Q: What is the target, and where is its site?

A: It is a DUF6194 domain-containing protein, or possibly one domain of it. The site is mostly loops, with a short helical stretch and some strand residues, and is rich in aromatic and acidic side chains. Every structure and binding outcome here is predicted, and none is measured.

Q: The target sequence is: MNEESIRRFIASEFAGVDADIGSKEAGSPEIAWRDTFFIYDPQRNLEGSRRFPFATIVTKDYGDFDDKSNLNRPEVFRLNIGVSKETYRSLFPDEAEHDFTALDVLLPHPVYGPNHWVCVLNPSETTFEKLKPLLTEAYRIAVRRFESRASSRE

The starting antibody Fv is: VH: QVQLRESGPGLVKPSQTLSLTCTVSGDDDDGDVDFWNWIRQRPGRGLEWIGYIEEDGKTDYNPSLRSRIAISLETAKNQLSLRLSSVSAADTAIYYCARREFNLMYTDYAGNRFFWGQGTLVTVSS VL: DIQMTQSPSSLSASVGDRVTITCRASHNIWDYLNWYQQKPGKAPKLLIYAASSPLSGVPSRFSGSGSRTDFTLTISSLQPEDFAAYYCQQAFNKPVTFGQGTRLEIK

Folding the sequences together gives this model.
Amino acid sequence: MNEESIRRFIASEFAGVDADIGSKEAGSPEIAWRDTFFIYDPQRNLEGSRRFPFATIVTKDYGDFDDKSNLNRPEVFRLNIGVSKETYRSLFPDEAEHDFTALDVLLPHPVYGPNHWVCVLNPSETTFEKLKPLLTEAYRIAVRRFESRASSRE
Amino acid sequence: QVQLRESGPGLVKPSQTLSLTCTVSGDDDDGDVDFWNWIRQRPGRGLEWIGYIEEDGKTDYNPSLRSRIAISLETAKNQLSLRLSSVSAADTAIYYCARREFNLMYTDYAGNRFFWGQGTLVTVSS
Amino acid sequence: DIQMTQSPSSLSASVGDRVTITCRASHNIWDYLNWYQQKPGKAPKLLIYAASSPLSGVPSRFSGSGSRTDFTLTISSLQPEDFAAYYCQQAFNKPVTFGQGTRLEIK
């Protein structure tokens, strides 16, 4: 799977998703250019912290804050997915050591694992099939979060 | 909304250990990662980052203070602690606990931002 | 360590003036730059994050600009409540570092 095929899958499978790709033309920060942020924003009107992605594709290290995956290698990207606590604990029941540079391996997110984010570098088609349920769950969490906030504003 | 409240002795004698606690309360409904920080402001000087702890217990400290610092977190009690050993008058400061939010959205990603407690003055004097 | 250099260190101005404060990073920090306001006896409060994004509720007279190493905070029409200390902060690398501050005083 490459970045574009992942974007196409998510955009076709899930309604109301804004696949926000960082670029100069969009006014994005330069560090985020070519990265993708998948946001449930059915009205395209969320602002600030309310634009919270349920999945992302990143293509480079972000300072020394997020650098354990060594994303500065050519052709390497990381798909990140925000899952539930229950799903995360099922996937990673023990505090095992991980090789965060490994391709095609389901891993805890090296920074956001404590918040139940998982990742895969350069997923194969076989691995991506296993990620589809996780993407679906992440999407549903985002929808519920959006609907809850819409109700509380009433 | 998360609220931060620092507490500690106010006065510490030289060569002793300064110990501070920050109680974290309130509703965190944003789902963001919280990085618990200590920051201090010495009289007539700027702000100095002391260090942070992640929810899993991982710490990182300012190299200038590393040998004297221990930061710990008791998640069951929602308490952040700072210990600074072998204090001198130079450690007199207002000590803040601060929550750092980090969002994977690129606009908020670049804004690793602090939300501060009220601060507590600690005076080091004989 | 990434050094943050603010200028000026102090500034006297009148209500209604346009005020500009600069911040320079020793390394490329992209747009990982925050601006804080601190009134006497109070904790710093975030004004601008990601170099140019105002926090909700910040008056429109506050704006930030710049990227990479050179950043600017502008107050377009100074109000009495704006007399305070201002700090820039890089959030790109550890240790997190602050500029030395700019004290804005009434003329």

How do we tell the residues apart?

A: H: marks the binder's heavy chain and L: its light chain, each numbered sequentially. Residues without a prefix are the target's. Each candidate is compared with the baseline, the best design so far.

Q: What does L:tryptophan 30 to tyrosine do in CDR-L1?

A: Predicted binding is improved, and this becomes the baseline. The starting antibody has no reliable placement on the target, whereas this one settles with L:Tyr30 against Ile31. The smaller ring may fit better beside that helical residue.

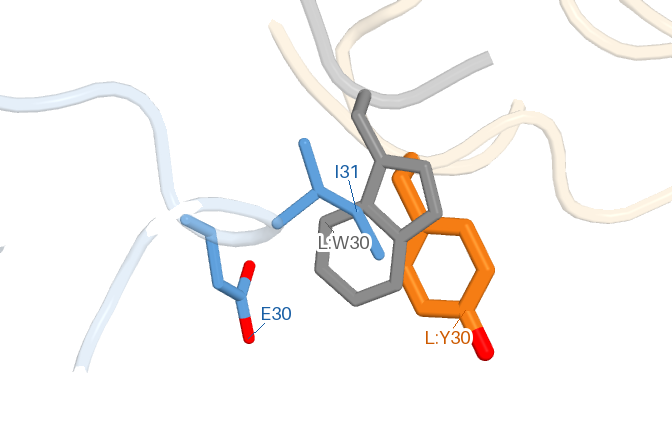
L:tryptophan 30 to tyrosine, with the old side chain gray, the new one orange, and target Glu30 and Ile31 blue. Here and below, any dashes link polar atoms that lie close in one sampled model; the discussion ignores those that don't recur across predictions.

Q: What about H:aspartate 108 to proline and H:tyrosine 109 to phenylalanine in CDR-H3, with L:aspartate 31 to lysine?

A: They greatly reduce predicted binding, leaving no dependable pose. In the baseline, H:Asp108 sits near the like-charged Asp66, H:Tyr109 touches Ile31, and L:Asp31 hydrogen-bonds to Glu30's backbone. Stiffening the loop or disturbing that bond could outweigh any relief from repulsion.

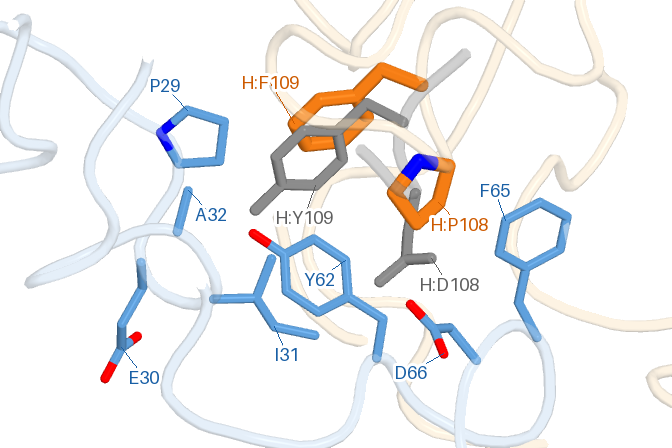
H:tyrosine 109 to phenylalanine and H:aspartate 108 to proline, with target Ile31, Tyr62 and Asp66.

Q: And H:phenylalanine 35 to tyrosine, H:arginine 100 to tyrosine and H:leucine 104 to isoleucine?

A: Predicted binding is sharply reduced, and the placement becomes uncertain. H:Phe35 in CDR-H1 originally rests on Tyr112, while in CDR-H3, H:Arg100 grazes Phe65 and H:Leu104 meets Pro53, Tyr112 and Trp117. Reshaping all three may spoil the fit to this aromatic surface.

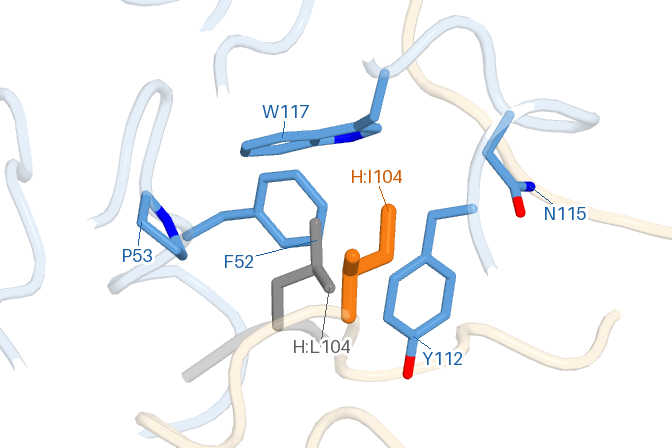
H:leucine 104 to isoleucine, with target Pro53, Tyr112 and Trp117.

Q: How do H:aspartate 32 to leucine, H:asparagine 112 to tyrosine and L:alanine 91 to methionine fare?

A: This candidate has reduced predicted binding and no convincing pose. Beforehand, H:Asp32 brushes Asn115, while H:Asn112 and, lightly, L:Ala91 in CDR-L3 touch Phe65. Two larger side chains might crowd that ring.

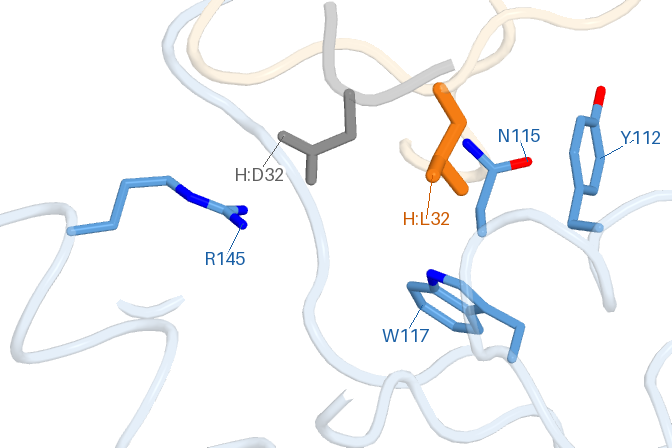
H:aspartate 32 to leucine, with target Tyr112, Asn115 and Trp117.

Q: What comes of H:aspartate 30 to tryptophan, H:valine 33 to isoleucine and H:leucine 104 to aspartate?

A: Predicted binding is reduced. The CDR-H1 swaps remove a salt bridge to Arg149 and enlarge a residue lying against Asn115, while H:Asp104 brings charge to a hydrophobic contact. Any could contribute, and there is no trustworthy pose to inspect.

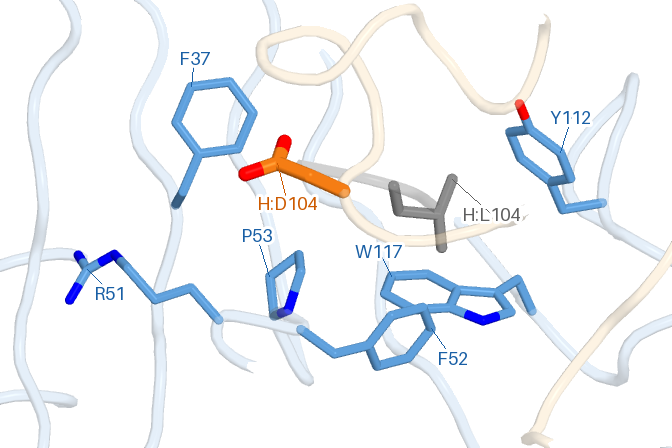
H:leucine 104 to aspartate, with target Pro53, Tyr112 and Trp117.

Q: What about L:phenylalanine 92 to tyrosine alone?

A: It reduces predicted binding, and the antibody loses its clear placement. L:Phe92 in CDR-L3 lies against Gly63. Tyrosine adds only a hydroxyl, and that contact doesn't explain the loss.

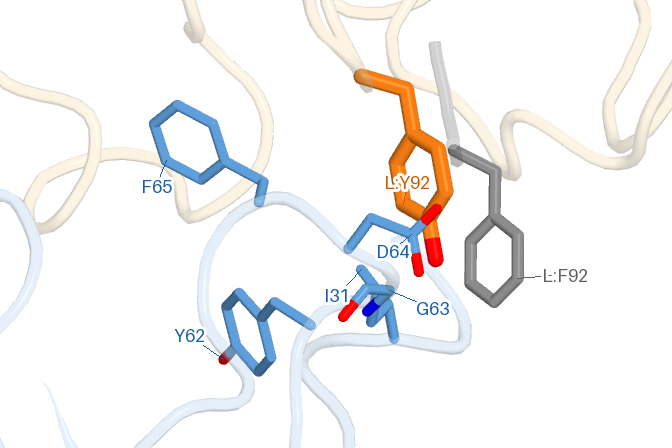
L:phenylalanine 92 to tyrosine, with target Tyr62, Gly63 and Asp64.

Q: And H:aspartate 32 to threonine, H:aspartate 108 to serine and L:lysine 94 to tyrosine?

A: The result is reduced predicted binding, with an unresolved pose. The heavy swaps alter a faint Asn115 contact and remove a like charge near Asp66. L:Lys94 in CDR-L3 lies along Asp64 and Phe65, its backbone hydrogen-bonding to Asp64, and a rigid ring may suit that spot less than flexible lysine.

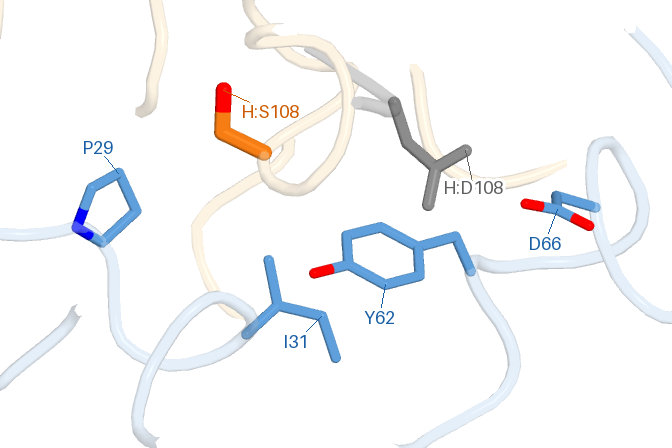
H:aspartate 108 to serine, with target Tyr62 and Asp66.

Q: What happens with H:aspartate 56 to leucine, H:tyrosine 109 to phenylalanine and L:lysine 94 to proline?

A: Predicted binding is greatly reduced, and no reliable pose emerges. H:Asp56 in CDR-H2 only skims Pro114 in the baseline, and H:Tyr109 meets Ile31. Proline restricts the backbone and lacks an amide hydrogen, so it could disrupt the bond from L:Lys94 to Asp64, though its effect isn't isolated.

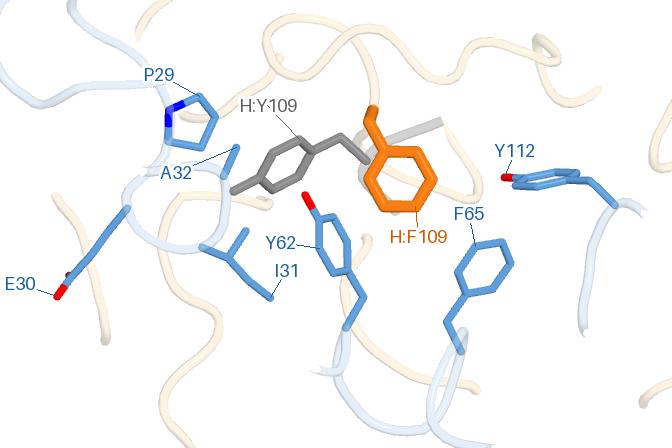
H:tyrosine 109 to phenylalanine, with target Ile31, Ala32 and Tyr62.

Q: How about H:glutamate 55 to alanine, H:methionine 105 to arginine and L:tyrosine 32 to leucine?

A: Together they improve predicted binding, and all three enter the baseline. H:Met105 touches Phe37, Ile39 and Pro53, whereas H:Arg105 lies against Ser49 and Phe52, perhaps because a long chain with a charged tip suits a partly polar loop. L:Leu32 keeps the Ile31 contact and adds Tyr62. Neither H:Glu55 nor H:Ala55 makes a consistent contact.

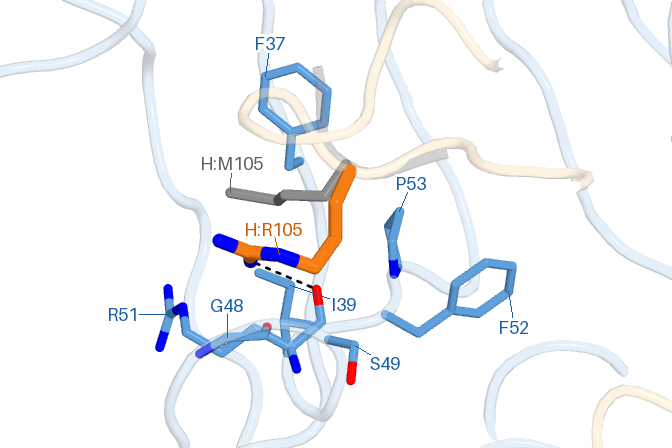
H:methionine 105 to arginine, with target Phe37, Ser49 and Phe52.

Q: What does L:phenylalanine 92 to leucine do?

A: Predicted binding is essentially unchanged, so the baseline stays. Leucine still covers Gly63, and H:Tyr109 gains contact with Ala32. The Gly63 contact apparently doesn't require a ring.

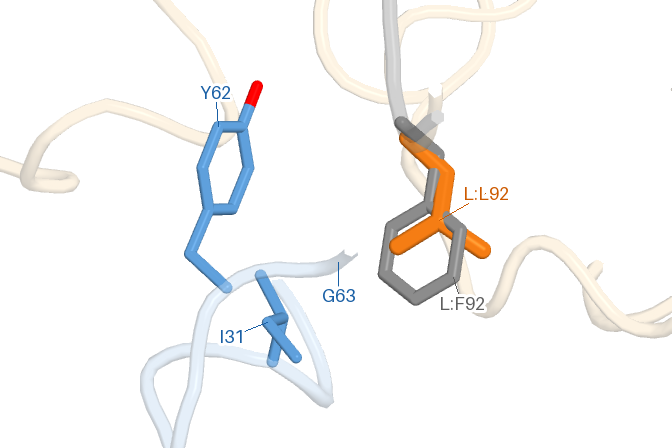
L:phenylalanine 92 to leucine, with target Ile31, Tyr62 and Gly63.

Q: And L:lysine 94 to tryptophan with L:valine 96 to phenylalanine?

A: That pair strongly reduces predicted binding and leaves the placement in doubt. Both original residues touch Phe65, and L:Lys94 also makes its backbone bond to Asp64. Two bulky rings probably overfill the space beside this loop.

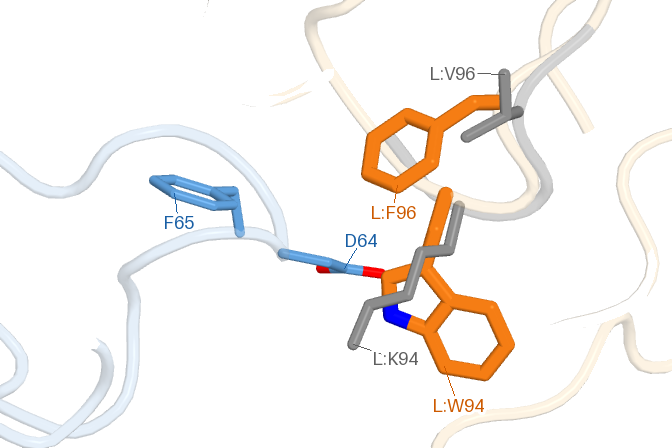
L:lysine 94 to tryptophan and L:valine 96 to phenylalanine, with target Asp64 and Phe65.

Q: What about H:asparagine 103 to tyrosine, H:alanine 110 to histidine and L:valine 96 to asparagine?

A: Predicted binding is much reduced, with no credible pose. In the baseline, H:Asn103 grazes Tyr112, H:Ala110 sits against Tyr62, and L:Val96 against Phe65. Added bulk in CDR-H3, or a polar amide replacing a hydrophobic contact, could be responsible.

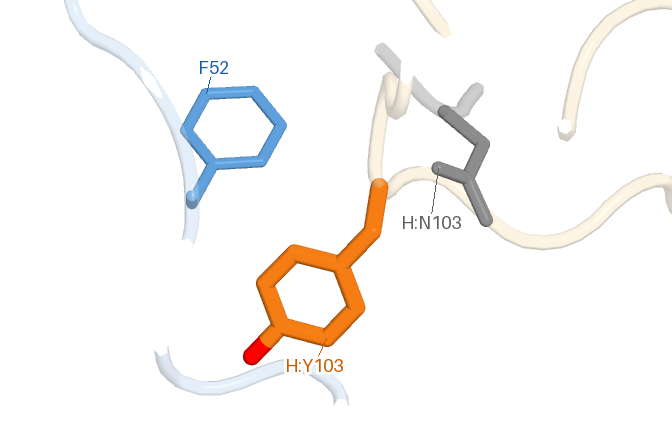
H:asparagine 103 to tyrosine, with target Phe52.

Q: What follows from H:leucine 104 to glutamine, L:aspartate 31 to glutamate and L:phenylalanine 92 to tyrosine?

A: Predicted binding is improved, making this the baseline. The longer L:Glu31 keeps the Pro29 contact and hydrogen-bonds to Ile31's backbone as well as Glu30's, which may offset sitting near Glu30's charge. The pose shifts: H:Gln104 trades Tyr112 and Trp117 for light contact with Ser49 and Phe52, H:Arg105 picks up Trp117, and L:Leu32 loses Tyr62. L:Tyr92 stays on Gly63. Since that swap was unfavorable alone, either the context matters or its partners compensate.

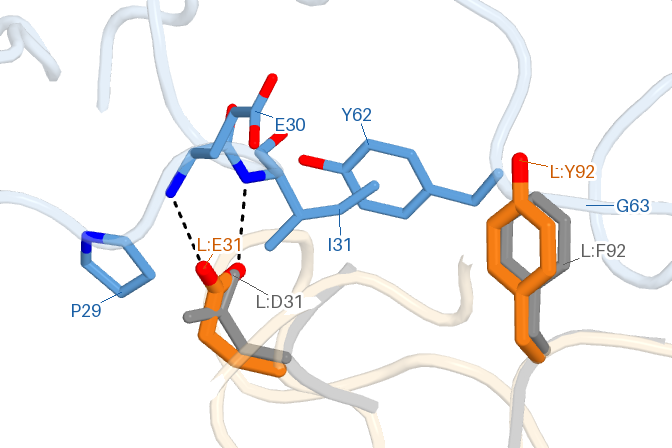
L:aspartate 31 to glutamate and L:phenylalanine 92 to tyrosine, with target Glu30, Ile31 and Gly63.

Q: How do H:phenylalanine 102 to threonine and H:tyrosine 106 to arginine fare in CDR-H3?

A: They leave predicted binding about unchanged and aren't kept. H:Thr102 exchanges a faint Phe52 contact for packing against Tyr112, while H:Arg106 only brushes Phe37, where tyrosine rests firmly. In the shifted pose, H:Val33's backbone bonds to Asn115 and H:Arg100 meets Phe65. Gains and losses may cancel.

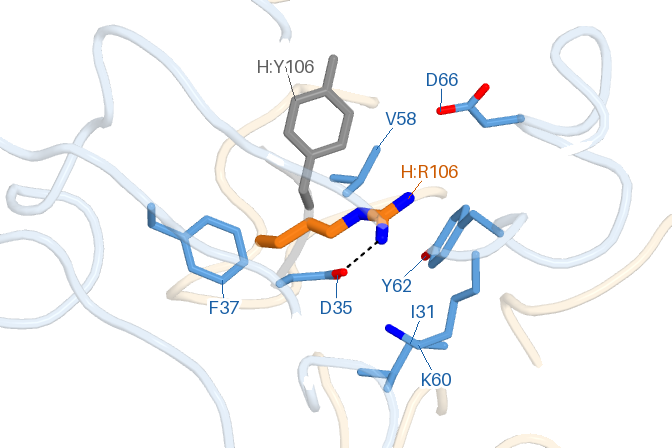
H:tyrosine 106 to arginine, with target Asp35, Phe37 and Tyr62.

Q: And H:threonine 107 to proline, L:glutamate 31 to aspartate and L:tyrosine 92 to phenylalanine?

A: Here predicted binding is reduced. The pose moves and packing actually grows: H:Pro107 meets Phe37 and Ile39, where threonine just skims Phe37, and H:Arg100 and H:Phe102 gain aromatic contacts. L:Phe92 retains Gly63, but L:Asp31 loses the bond to Ile31's backbone. That bond may matter more than the added packing, though the swaps can't be separated.

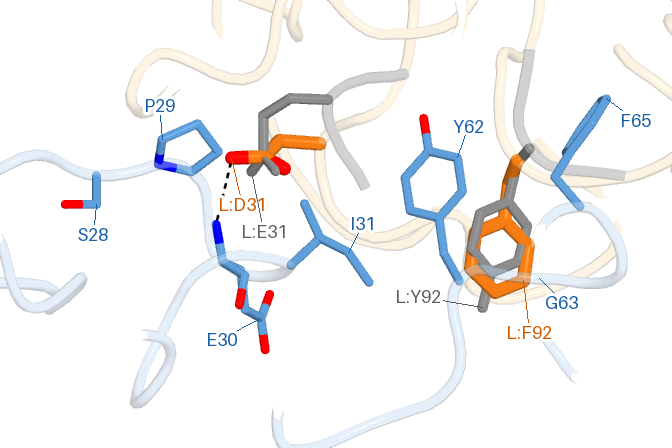
L:glutamate 31 to aspartate and L:tyrosine 92 to phenylalanine, with target Glu30, Ile31 and Gly63.

Q: What about H:tyrosine 106 to asparagine with L:alanine 91 to glycine?

A: This pair improves predicted binding and joins the baseline. H:Asn106 gives up packing against Phe37 for a hydrogen bond to Gly48's backbone. L:Gly91 replaces a slight Phe65 contact with a backbone bond to Tyr62, perhaps because losing the methyl allows a closer approach. As the pose shifts, H:Arg100 meets Phe65, and H:Phe102 gains Tyr62 and Asp66.

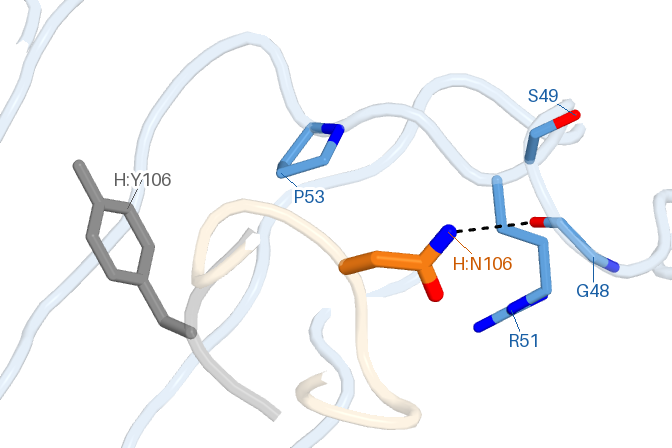
H:tyrosine 106 to asparagine, with target Gly48, Ser49 and Arg51.

Q: What does H:threonine 107 to aspartate do?

A: Predicted binding is roughly unchanged, so threonine stays. It touches Asp20 and Phe37. Aspartate keeps Phe37 and forms a salt bridge with Arg51, but lies near the negative Asp20, so attraction and repulsion plausibly balance. Elsewhere, H:Val33 gains contact with Asn115.

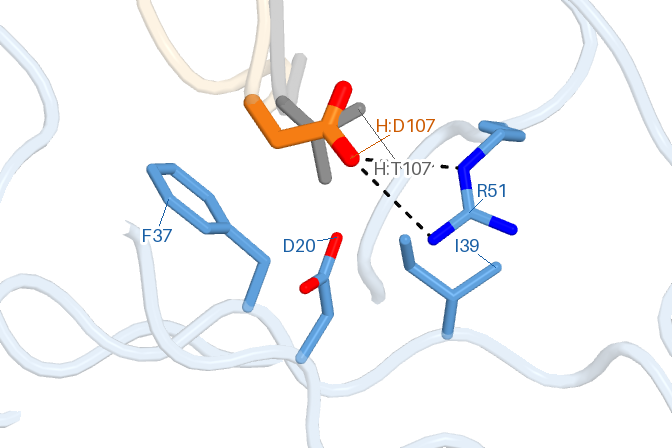
H:threonine 107 to aspartate, with target Asp20, Phe37 and Arg51.

Q: Which design is best overall?

A: The one carrying H:Ala55, H:Gln104, H:Arg105, H:Asn106, L:Tyr30, L:Glu31, L:Leu32, L:Gly91 and L:Tyr92. Its predicted binding is greatly improved over the start, with moderate confidence in the modelled interface.

Its sequence is: VH: QVQLRESGPGLVKPSQTLSLTCTVSGDDDDGDVDFWNWIRQRPGRGLEWIGYIEADGKTDYNPSLRSRIAISLETAKNQLSLRLSSVSAADTAIYYCARREFNQRNTDYAGNRFFWGQGTLVTVSS VL: DIQMTQSPSSLSASVGDRVTITCRASHNIYELLNWYQQKPGKAPKLLIYAASSPLSGVPSRFSGSGSRTDFTLTISSLQPEDFAAYYCQQGYNKPVTFGQGTRLEIK

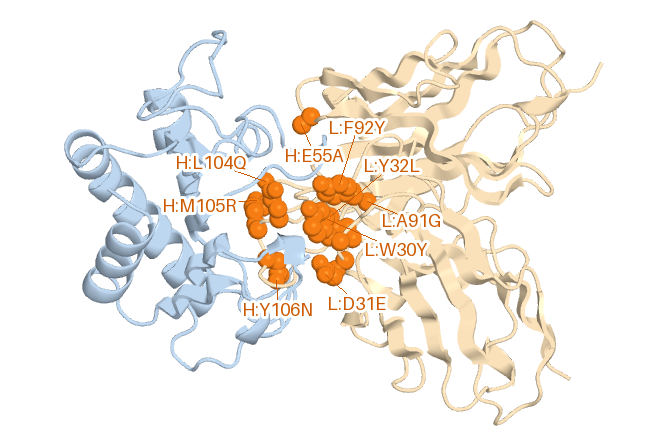
The whole final complex, with the target pale blue, the binder pale orange, and side chains that differ from the start as orange spheres.

Q: So what does this target want from a binder?

A: The predictions favor contact through three loops, though most swaps come in groups, so individual preferences are tentative. In CDR-L1, they favor modest aromatic or aliphatic side chains around Ile31, namely L:Tyr30 and L:Leu32, with L:Glu31 long enough to reach the helix backbone. The framework's L:Arg68 pairs with Glu30.

In CDR-H3, they favor rings against the aromatic surface: H:Phe102 on Tyr62, Phe65 and Tyr112, and H:Tyr109 on Phe37 and Tyr62. Between them sit polar residues, with H:Gln104 bonding to Asp66, H:Asn106 to Gly48, and the long H:Arg105 spanning Phe52, Pro53, Tyr112 and Trp117.

In CDR-L3, they favor a close fit along Tyr62 to Phe65: tiny L:Gly91, a ring or leucine over Gly63, and hydrogen bonds to Asp64 from L:Asn93 and the backbone of L:Lys94. They disfavor candidates that add bulk around Phe65 or replace L:Lys94 or L:Val96, and every candidate introducing proline has reduced predicted binding. Extra packing or a new salt bridge does not by itself ensure a predicted gain.